A methionine on a strand of the target, with other methionines nearby and charged residues around them, marks the site considered here. The target is a phage tail assembly chaperone from Clostridioides mangenotii, and its partner is a helical minibinder of 82 residues.

Target sequence: MAELIKESIEVVEEELKDEQKVTKDQCKNIVDFLLKFDAKQLKTPKGTHKMYCANLGAELELEIKGVDPEKLDNIKMNAMEMKKGDVKNIRMFDMKAETIIASCDVFTNATYQTNFEVYTPEDLLKKLLRPGEIDELYAAINKLMGFDTEDEEDKVKEVKN

Starting binder: SSKKLEAKLTAELMLFVAEKFGTKDERKLKRNLQNMYDFMKDNYGEKYAKRFLKEVKKKAKKNPEKYKGLIEAVDEKQKELQ

Predicted complex (target, then binder):
Amino acid sequence: MAELIKESIEVVEEELKDEQKVTKDQCKNIVDFLLKFDAKQLKTPKGTHKMYCANLGAELELEIKGVDPEKLDNIKMNAMEMKKGDVKNIRMFDMKAETIIASCDVFTNATYQTNFEVYTPEDLLKKLLRPGEIDELYAAINKLMGFDTEDEEDKVKEVKN
Amino acid sequence: SSKKLEAKLTAELMLFVAEKFGTKDERKLKRNLQNMYDFMKDNYGEKYAKRFLKEVKKKAKKNPEKYKGLIEAVDEKQKELQ
Repeated sequence: MAELIKESIEVVEEELKDEQKVTKDQCKNIVDFLLKFDAKQLKTPKGTHKMYCANLGAELELEIKGVDPEKLDNIKMNAMEMKKGDVKNIRMFDMKAETIIASCDVFTNATYQTNFEVYTPEDLLKKLLRPGEIDELYAAINKLMGFDTEDEEDKVKEVKN
Repeated sequence: SSKKLEAKLTAELMLFVAEKFGTKDERKLKRNLQNMYDFMKDNYGEKYAKRFLKEVKKKAKKNPEKYKGLIEAVDEKQKELQ
């Protein structure tokens, strides 16, 4: 069968058609690329994360999205207790919770809050997820935003000093 | 593990503090590095406090001119702990 040859040709043709609008070869200069890029084509990272929720006895499929950088900065500032520029304490749970709430609309849903007899997104988060599950979801959101360095080389090899 | 995550997050916060309040203020960098090291040590133990130092240096080396003072502070702290 010549399926390998046909597969290779078809894949290359599809990729070339998708890239003809804006390619790396056509946009060497960052300024020229930015002027050609249609601002309406900008995308906020979006994904789904499947995880088991022990409190519900079920697997959830959660839609997550990237958090606006300015909002993320505010979340970080709000999590730190500072005196004269010196960090005195870090409210790490608040940082994780606010990030999850900003990324995942499930917890801001008023109908869900009412159903679980809570009245804030944070209380719904605490009610639905155990601490380890909160950490798992937070890690997935960070991965979506590109903060984690888990490429295949890092996963296969030991961490260098 | 969640302790490894805490070390990475605290390291991210250290770079954030350095950027916002003084990448070139050596005394403030050393003081905040010490404060955050102590936060990690008190909450998660010395193993993960040392992990925090490694994570700070790893992240700072992605832009070494910007974080030169922070990298030096981490190196100094690591030598102190040997």

All structures and binding effects described here are computed predictions, not experimental measurements.

That methionine is target Met80, which meets the binder's first helix, while the second helix runs beside target Gly85 to Ile90. Residues belong to the binder unless marked as the target's. Each design is made from and compared with the parent, the best design so far.

The first design combines Thr10Phe and Phe16Lys in helix 1. Thr10 grazes target Ile90 and Met92, while Phe16 lies against target Asp73, Lys76, Met77 and Met80. Computed binding goes down sharply. Phe10 settles against target Ile90 and Met92, and Lys16 forms a salt bridge with target Asp73 but leaves target Lys76 and Met80. Lost aromatic packing is a plausible cause, though the two changes are not separated.

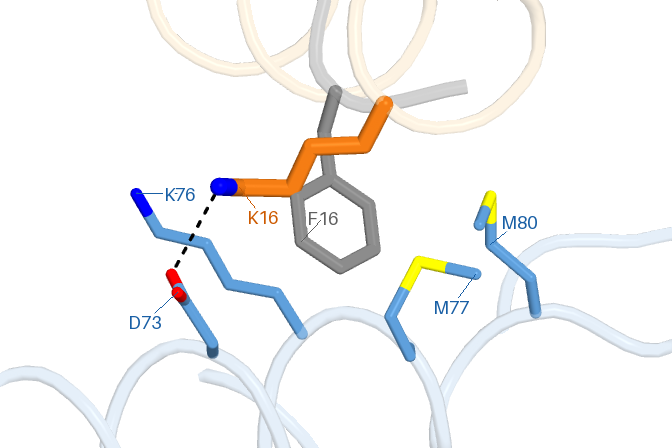
Phe16Lys beside target Asp73, Lys76, Met77 and Met80, with the old side chain gray, the new one orange and target residues blue. Only one of the repeated predictions is pictured each time, with dashes for its possible hydrogen bonds; the description keeps to bonds found in a majority of the models.

Leu5Arg and Leu9Thr make helix 1 more polar. Leu5 rests on target Asp135, and Leu9 on target Met92, Met95, Lys96 and Tyr138. The predicted effect is neutral, and the parent stays. Arg5 hardly reaches the target, and Thr9 keeps only target Met92. New salt bridges, from Lys8 to target Asp154 and Lys58 to target Asp151, may offset the lost packing.

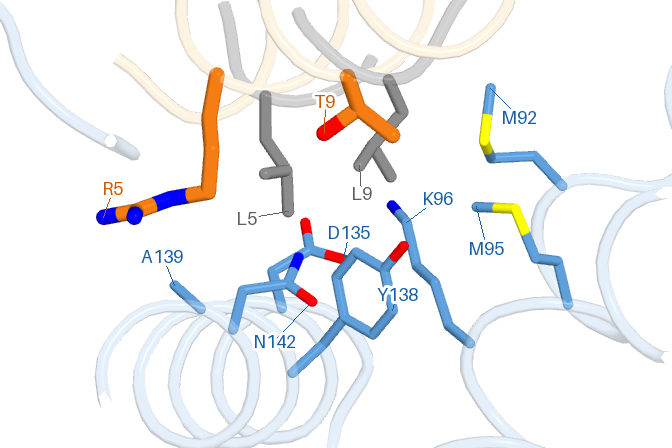
Leu5Arg and Leu9Thr with target Met92, Met95, Lys96, Asp135 and Tyr138.

In helix 2, Asn32Arg and Asn35Arg replace side chains that hydrogen bond to the target backbone, both at Val87 and the former also at Gly85. Computed binding holds level, and neither change is kept. Both arginines pair with target Asp86, but Arg35 also approaches the positive target Lys88, so gains and costs may cancel.

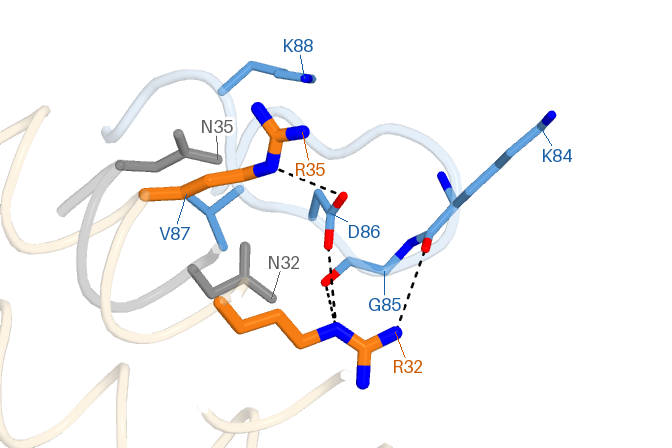
Asn32Arg and Asn35Arg along target Lys84 to Lys88.

Lys58Gln removes a charge in helix 3, where the lysine has no lasting target contact. The calculation has no real preference, so Lys58 remains. Glutamine finds no steady partner either, which probably explains the indifference.

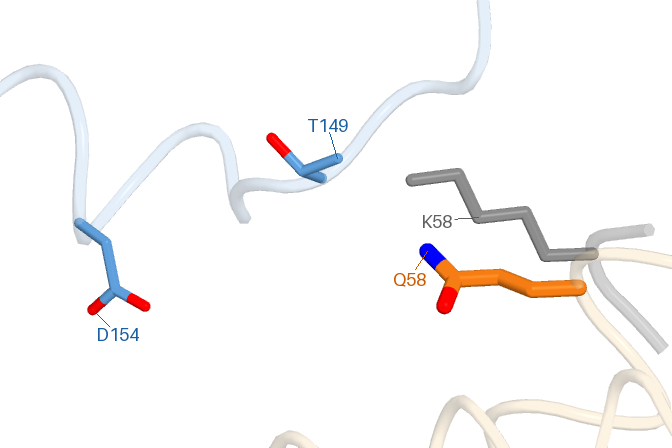
Lys58Gln with target Thr149 and Asp154.

Phe21Met exchanges a helix 1 ring lying on target Met77 and Met82 for a flexible chain. The modelled interaction is about as strong as before, and the parent stands. Met21 touches target Gly85 instead, suggesting that the ring's contacts are dispensable.

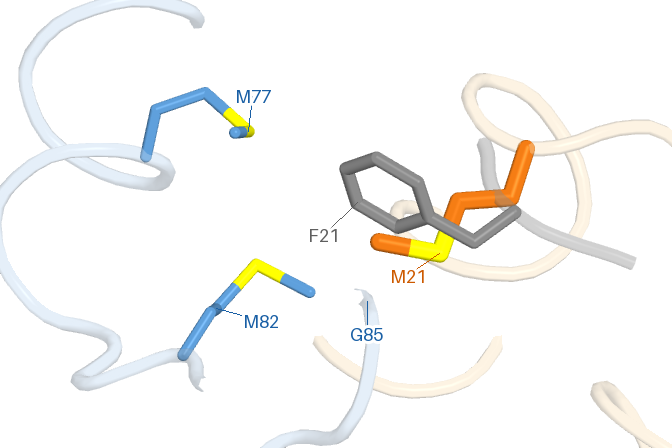
Phe21Met with target Met77, Met82 and Gly85.

Next door, Lys20Met replaces a lysine that forms a salt bridge with target Asp73. The design ties with the parent and is set aside. Met20 lies against target Met77 and Met82, apparently trading a charge pair for nonpolar contact of similar worth.

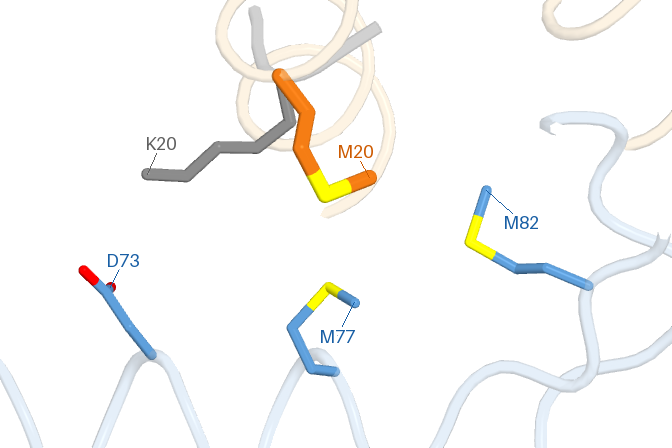
Lys20Met with target Asp73, Met77 and Met82.

Phe16Trp enlarges the ring that covers target Asp73, Lys76, Met77 and Met80, while Asn35His replaces an amide bonded to the backbone of target Val87. The pair is disfavored by the calculation. Trp16 keeps the old contacts and adds a hydrogen bond to target Asp73, whereas His35 loses the backbone bond and leans on target Asp86. Either the added bulk or the lost bond could be responsible.

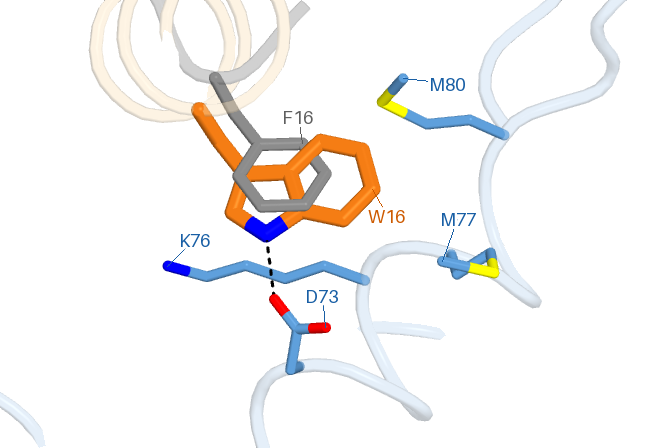
Phe16Trp with target Asp73, Lys76, Met77 and Met80.

Leu13Gly removes a helix 1 side chain seated among target Lys76, Met80, Ile90 and Met95. The predicted effect is strongly negative. Glycine only brushes target Met80, and Leu9 loses target Met95. The change probably leaves a hydrophobic hollow unfilled, and glycine may also loosen the helix.

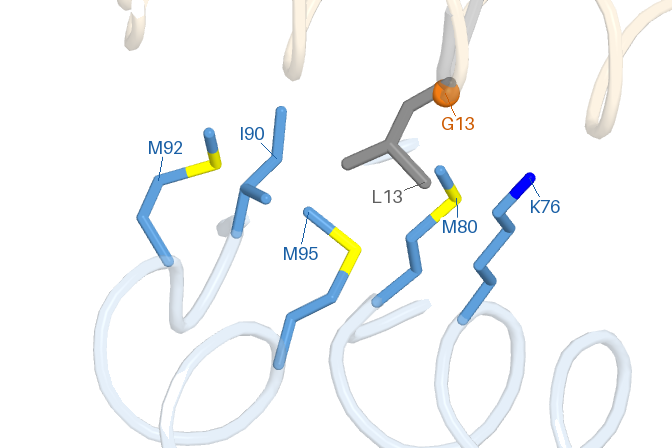
Leu13Gly with target Lys76, Met80, Ile90, Met92 and Met95.

Leu5Gln puts an amide where leucine touches target Asp135. Computed binding is essentially unchanged, and Leu5 is retained. Glutamine makes the same contact, so this position seems not to need a hydrophobic residue.

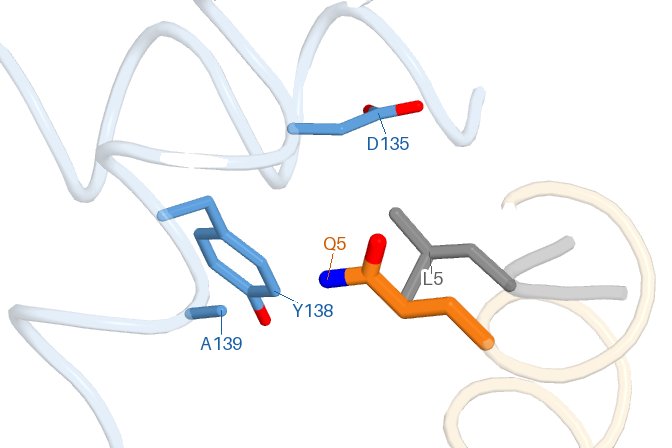
Leu5Gln with target Asp135, Tyr138 and Ala139.

Arg31Phe alters a helix 2 residue that both lies against target Asp86 and pairs with its charge. The modelled interaction gets weaker. The ring still touches the aspartate but cannot form a salt bridge. That loss is the likely cost, even though Lys28 now pairs with target Asp86.

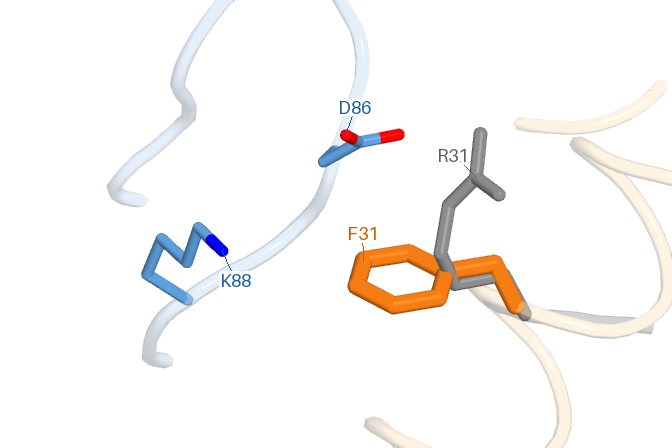
Arg31Phe with target Asp86 and Lys88.

Another design joins Phe16Lys to Met36Tyr. Phe16 sits on the patch around target Met77, and Met36, in helix 2, meets target Val87 and Ile90. The result is far inferior by the score. No reliable pose emerges, so contacts cannot explain the drop or assign it to either change.

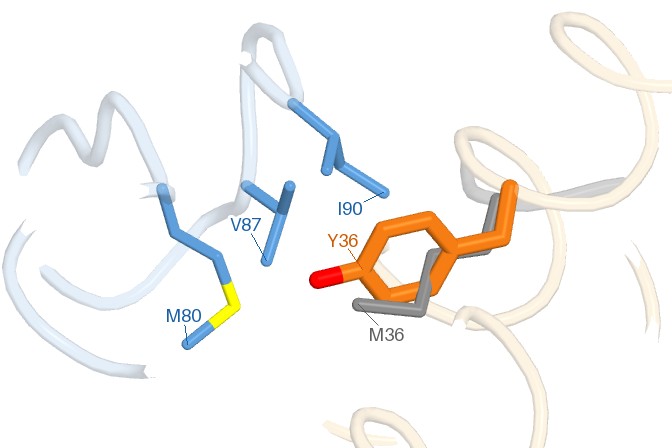
Met36Tyr, laid onto the parent's pose, with target Met80, Val87 and Ile90.

Val17Leu and Phe39Trp enlarge hydrophobic residues in helices 1 and 2. Val17 contacts target Met80 and Val87, and Phe39 contacts target Ile90. Computed binding goes up, and this design becomes the parent. Leu17 shifts to target Met82, while Trp39 spans target Ile90 and Met92 and hydrogen bonds to target Asn89. The indole's broad face and NH donor may suit this mixed surface, but the credit belongs to the pair.

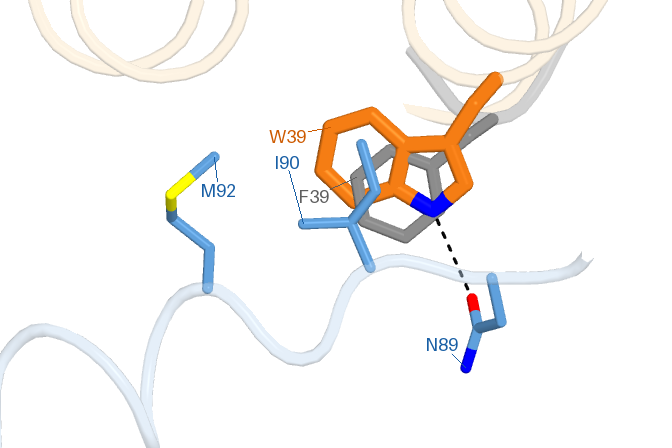
Phe39Trp with target Asn89, Ile90 and Met92.

Near the start of helix 1, Lys4Val replaces a lysine that skims target Asp154. The predicted effect is negligible, and the change is dropped. Valine makes no steady contact, and Asn35 loses its bond to the backbone of target Val87. The lysine presumably contributes little.

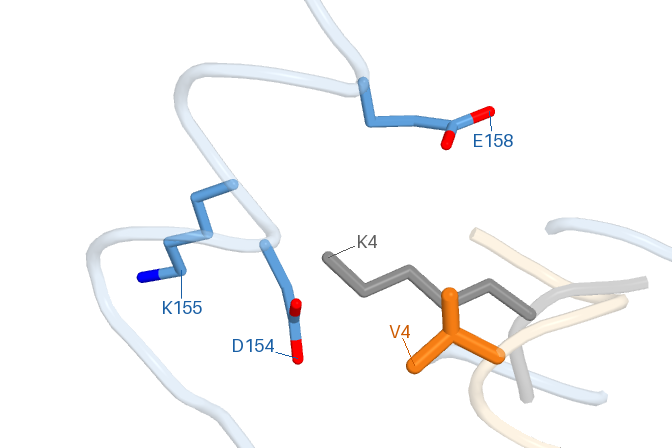
Lys4Val with target Asp154, Lys155 and Glu158.

Leu13Val and Trp39Ile introduce smaller, beta-branched side chains. In this parent Leu13 touches target Lys76, Met80, Met92 and Met95, and Trp39 engages target Asn89, Ile90 and Met92. The modelled interaction gets much weaker. Val13 reaches target Met80, Ile90 and Met95, but Ile39 loses the hydrogen bond and scarcely meets the target. Leu17 and Phe21 also leave target Met82. Reduced packing at either changed position could account for the loss.

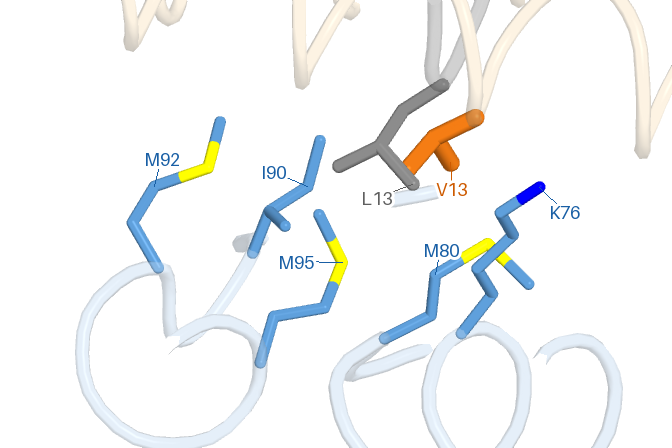
Leu13Val with target Lys76, Met80, Ile90, Met92 and Met95.

Glu6Asp shortens a helix 1 acid that rests on target Met92 and pairs with target Lys96. The design is favored by the calculation and becomes the parent, carrying Leu17 and Trp39 with it. Asp6 keeps both interactions and sits near the like charge of target Asp135, so the contacts do not explain the gain.

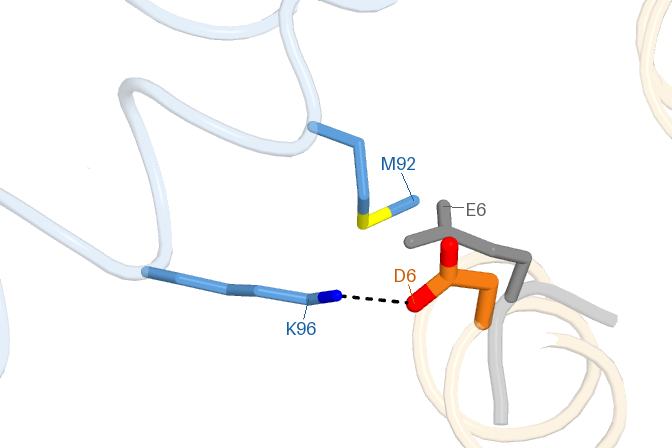
Glu6Asp with target Met92 and Lys96.

Lys28Arg preserves the charge of a helix 2 residue in glancing contact with target Gly85. Computed binding stays about the same, and Lys28 is kept. Arginine has no stable partner, consistent with a peripheral position.

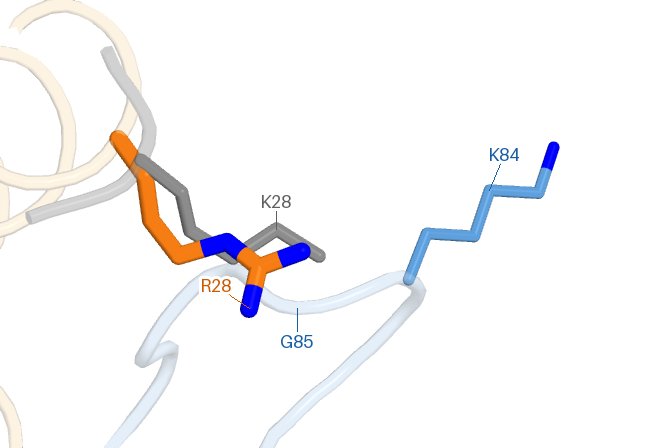
Lys28Arg with target Lys84 and Gly85.

Leu13Tyr places a phenol where leucine meets target Lys76, Met80, Ile90 and Met95. The predicted effect is negative and large. Tyrosine retains those neighbors and hydrogen bonds to the backbone of target Lys76, but Asp6 loses target Met92 and Leu9 loses target Lys96. The ring may be too large to let the rest of the helix sit closely.

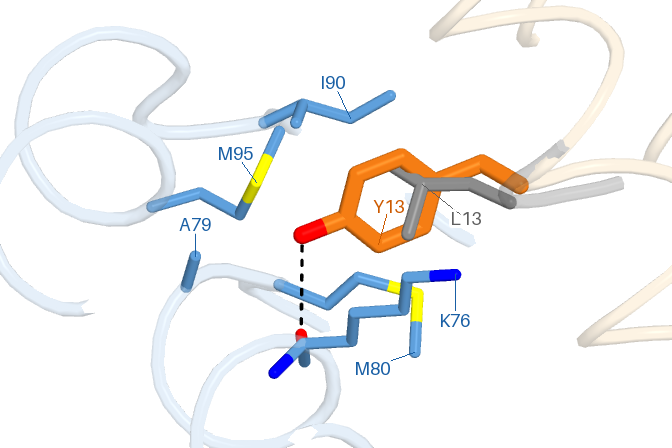
Leu13Tyr with target Lys76, Ala79, Met80, Ile90 and Met95.

Leu9Phe is paired with Arg51Glu. Leu9 lies on target Met92, Met95, Lys96 and Tyr138, and Arg51, in helix 3, just reaches target Asp154. The design is comparable by the score, and the parent stays. Phe9 keeps all but target Met95, Glu51 has no steady contact, and Glu12 gains a hydrogen bond to target Asn142. Position 9 appears to tolerate different shapes.

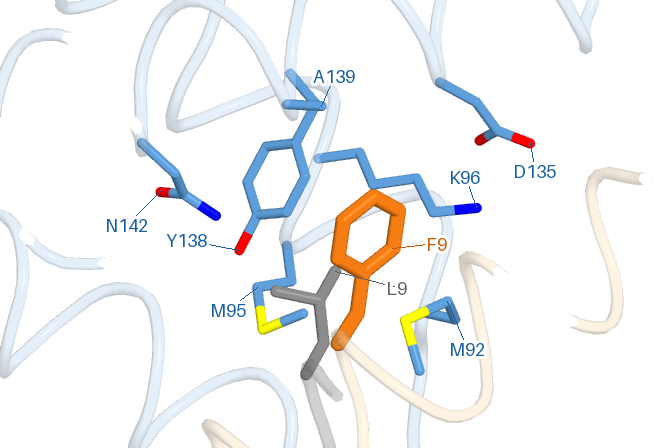
Leu9Phe with target Met92, Met95, Lys96, Tyr138 and Asn142.

The best design overall carries Glu6Asp, Val17Leu and Phe39Trp. Its computed binding is higher than that of the start, and its interface is predicted with confidence.

Final binder: SSKKLDAKLTAELMLFLAEKFGTKDERKLKRNLQNMYDWMKDNYGEKYAKRFLKEVKKKAKKNPEKYKGLIEAVDEKQKELQ

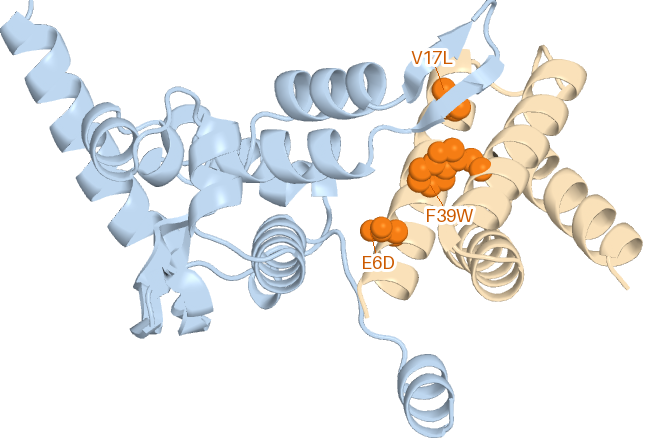
The final complex, with the target pale blue, the binder pale orange and side chains that differ from the start as orange spheres.

The predictions favor a hydrophobic face on helix 1 fitted to the target's methionines. Leucine suits position 13, where both glycine and tyrosine are strongly disfavored. Phenylalanine is the safest choice at 16, although its replacements all come with other changes. Leucine at 17 and tryptophan at 39 are favored together, the former reaching target Met82 and the latter target Asn89, Ile90 and Met92.

Around this core, the calculation prefers aspartate over glutamate at 6, facing target Lys96, and arginine over phenylalanine at 31, facing target Asp86. Positions 4, 5, 9, 20, 21, 28, 51 and 58 tolerate the changes tried. The predictions argue against shrinking or overfilling the residue at 13, putting a charge in place of the ring at 16, and giving up the salt bridge at 31.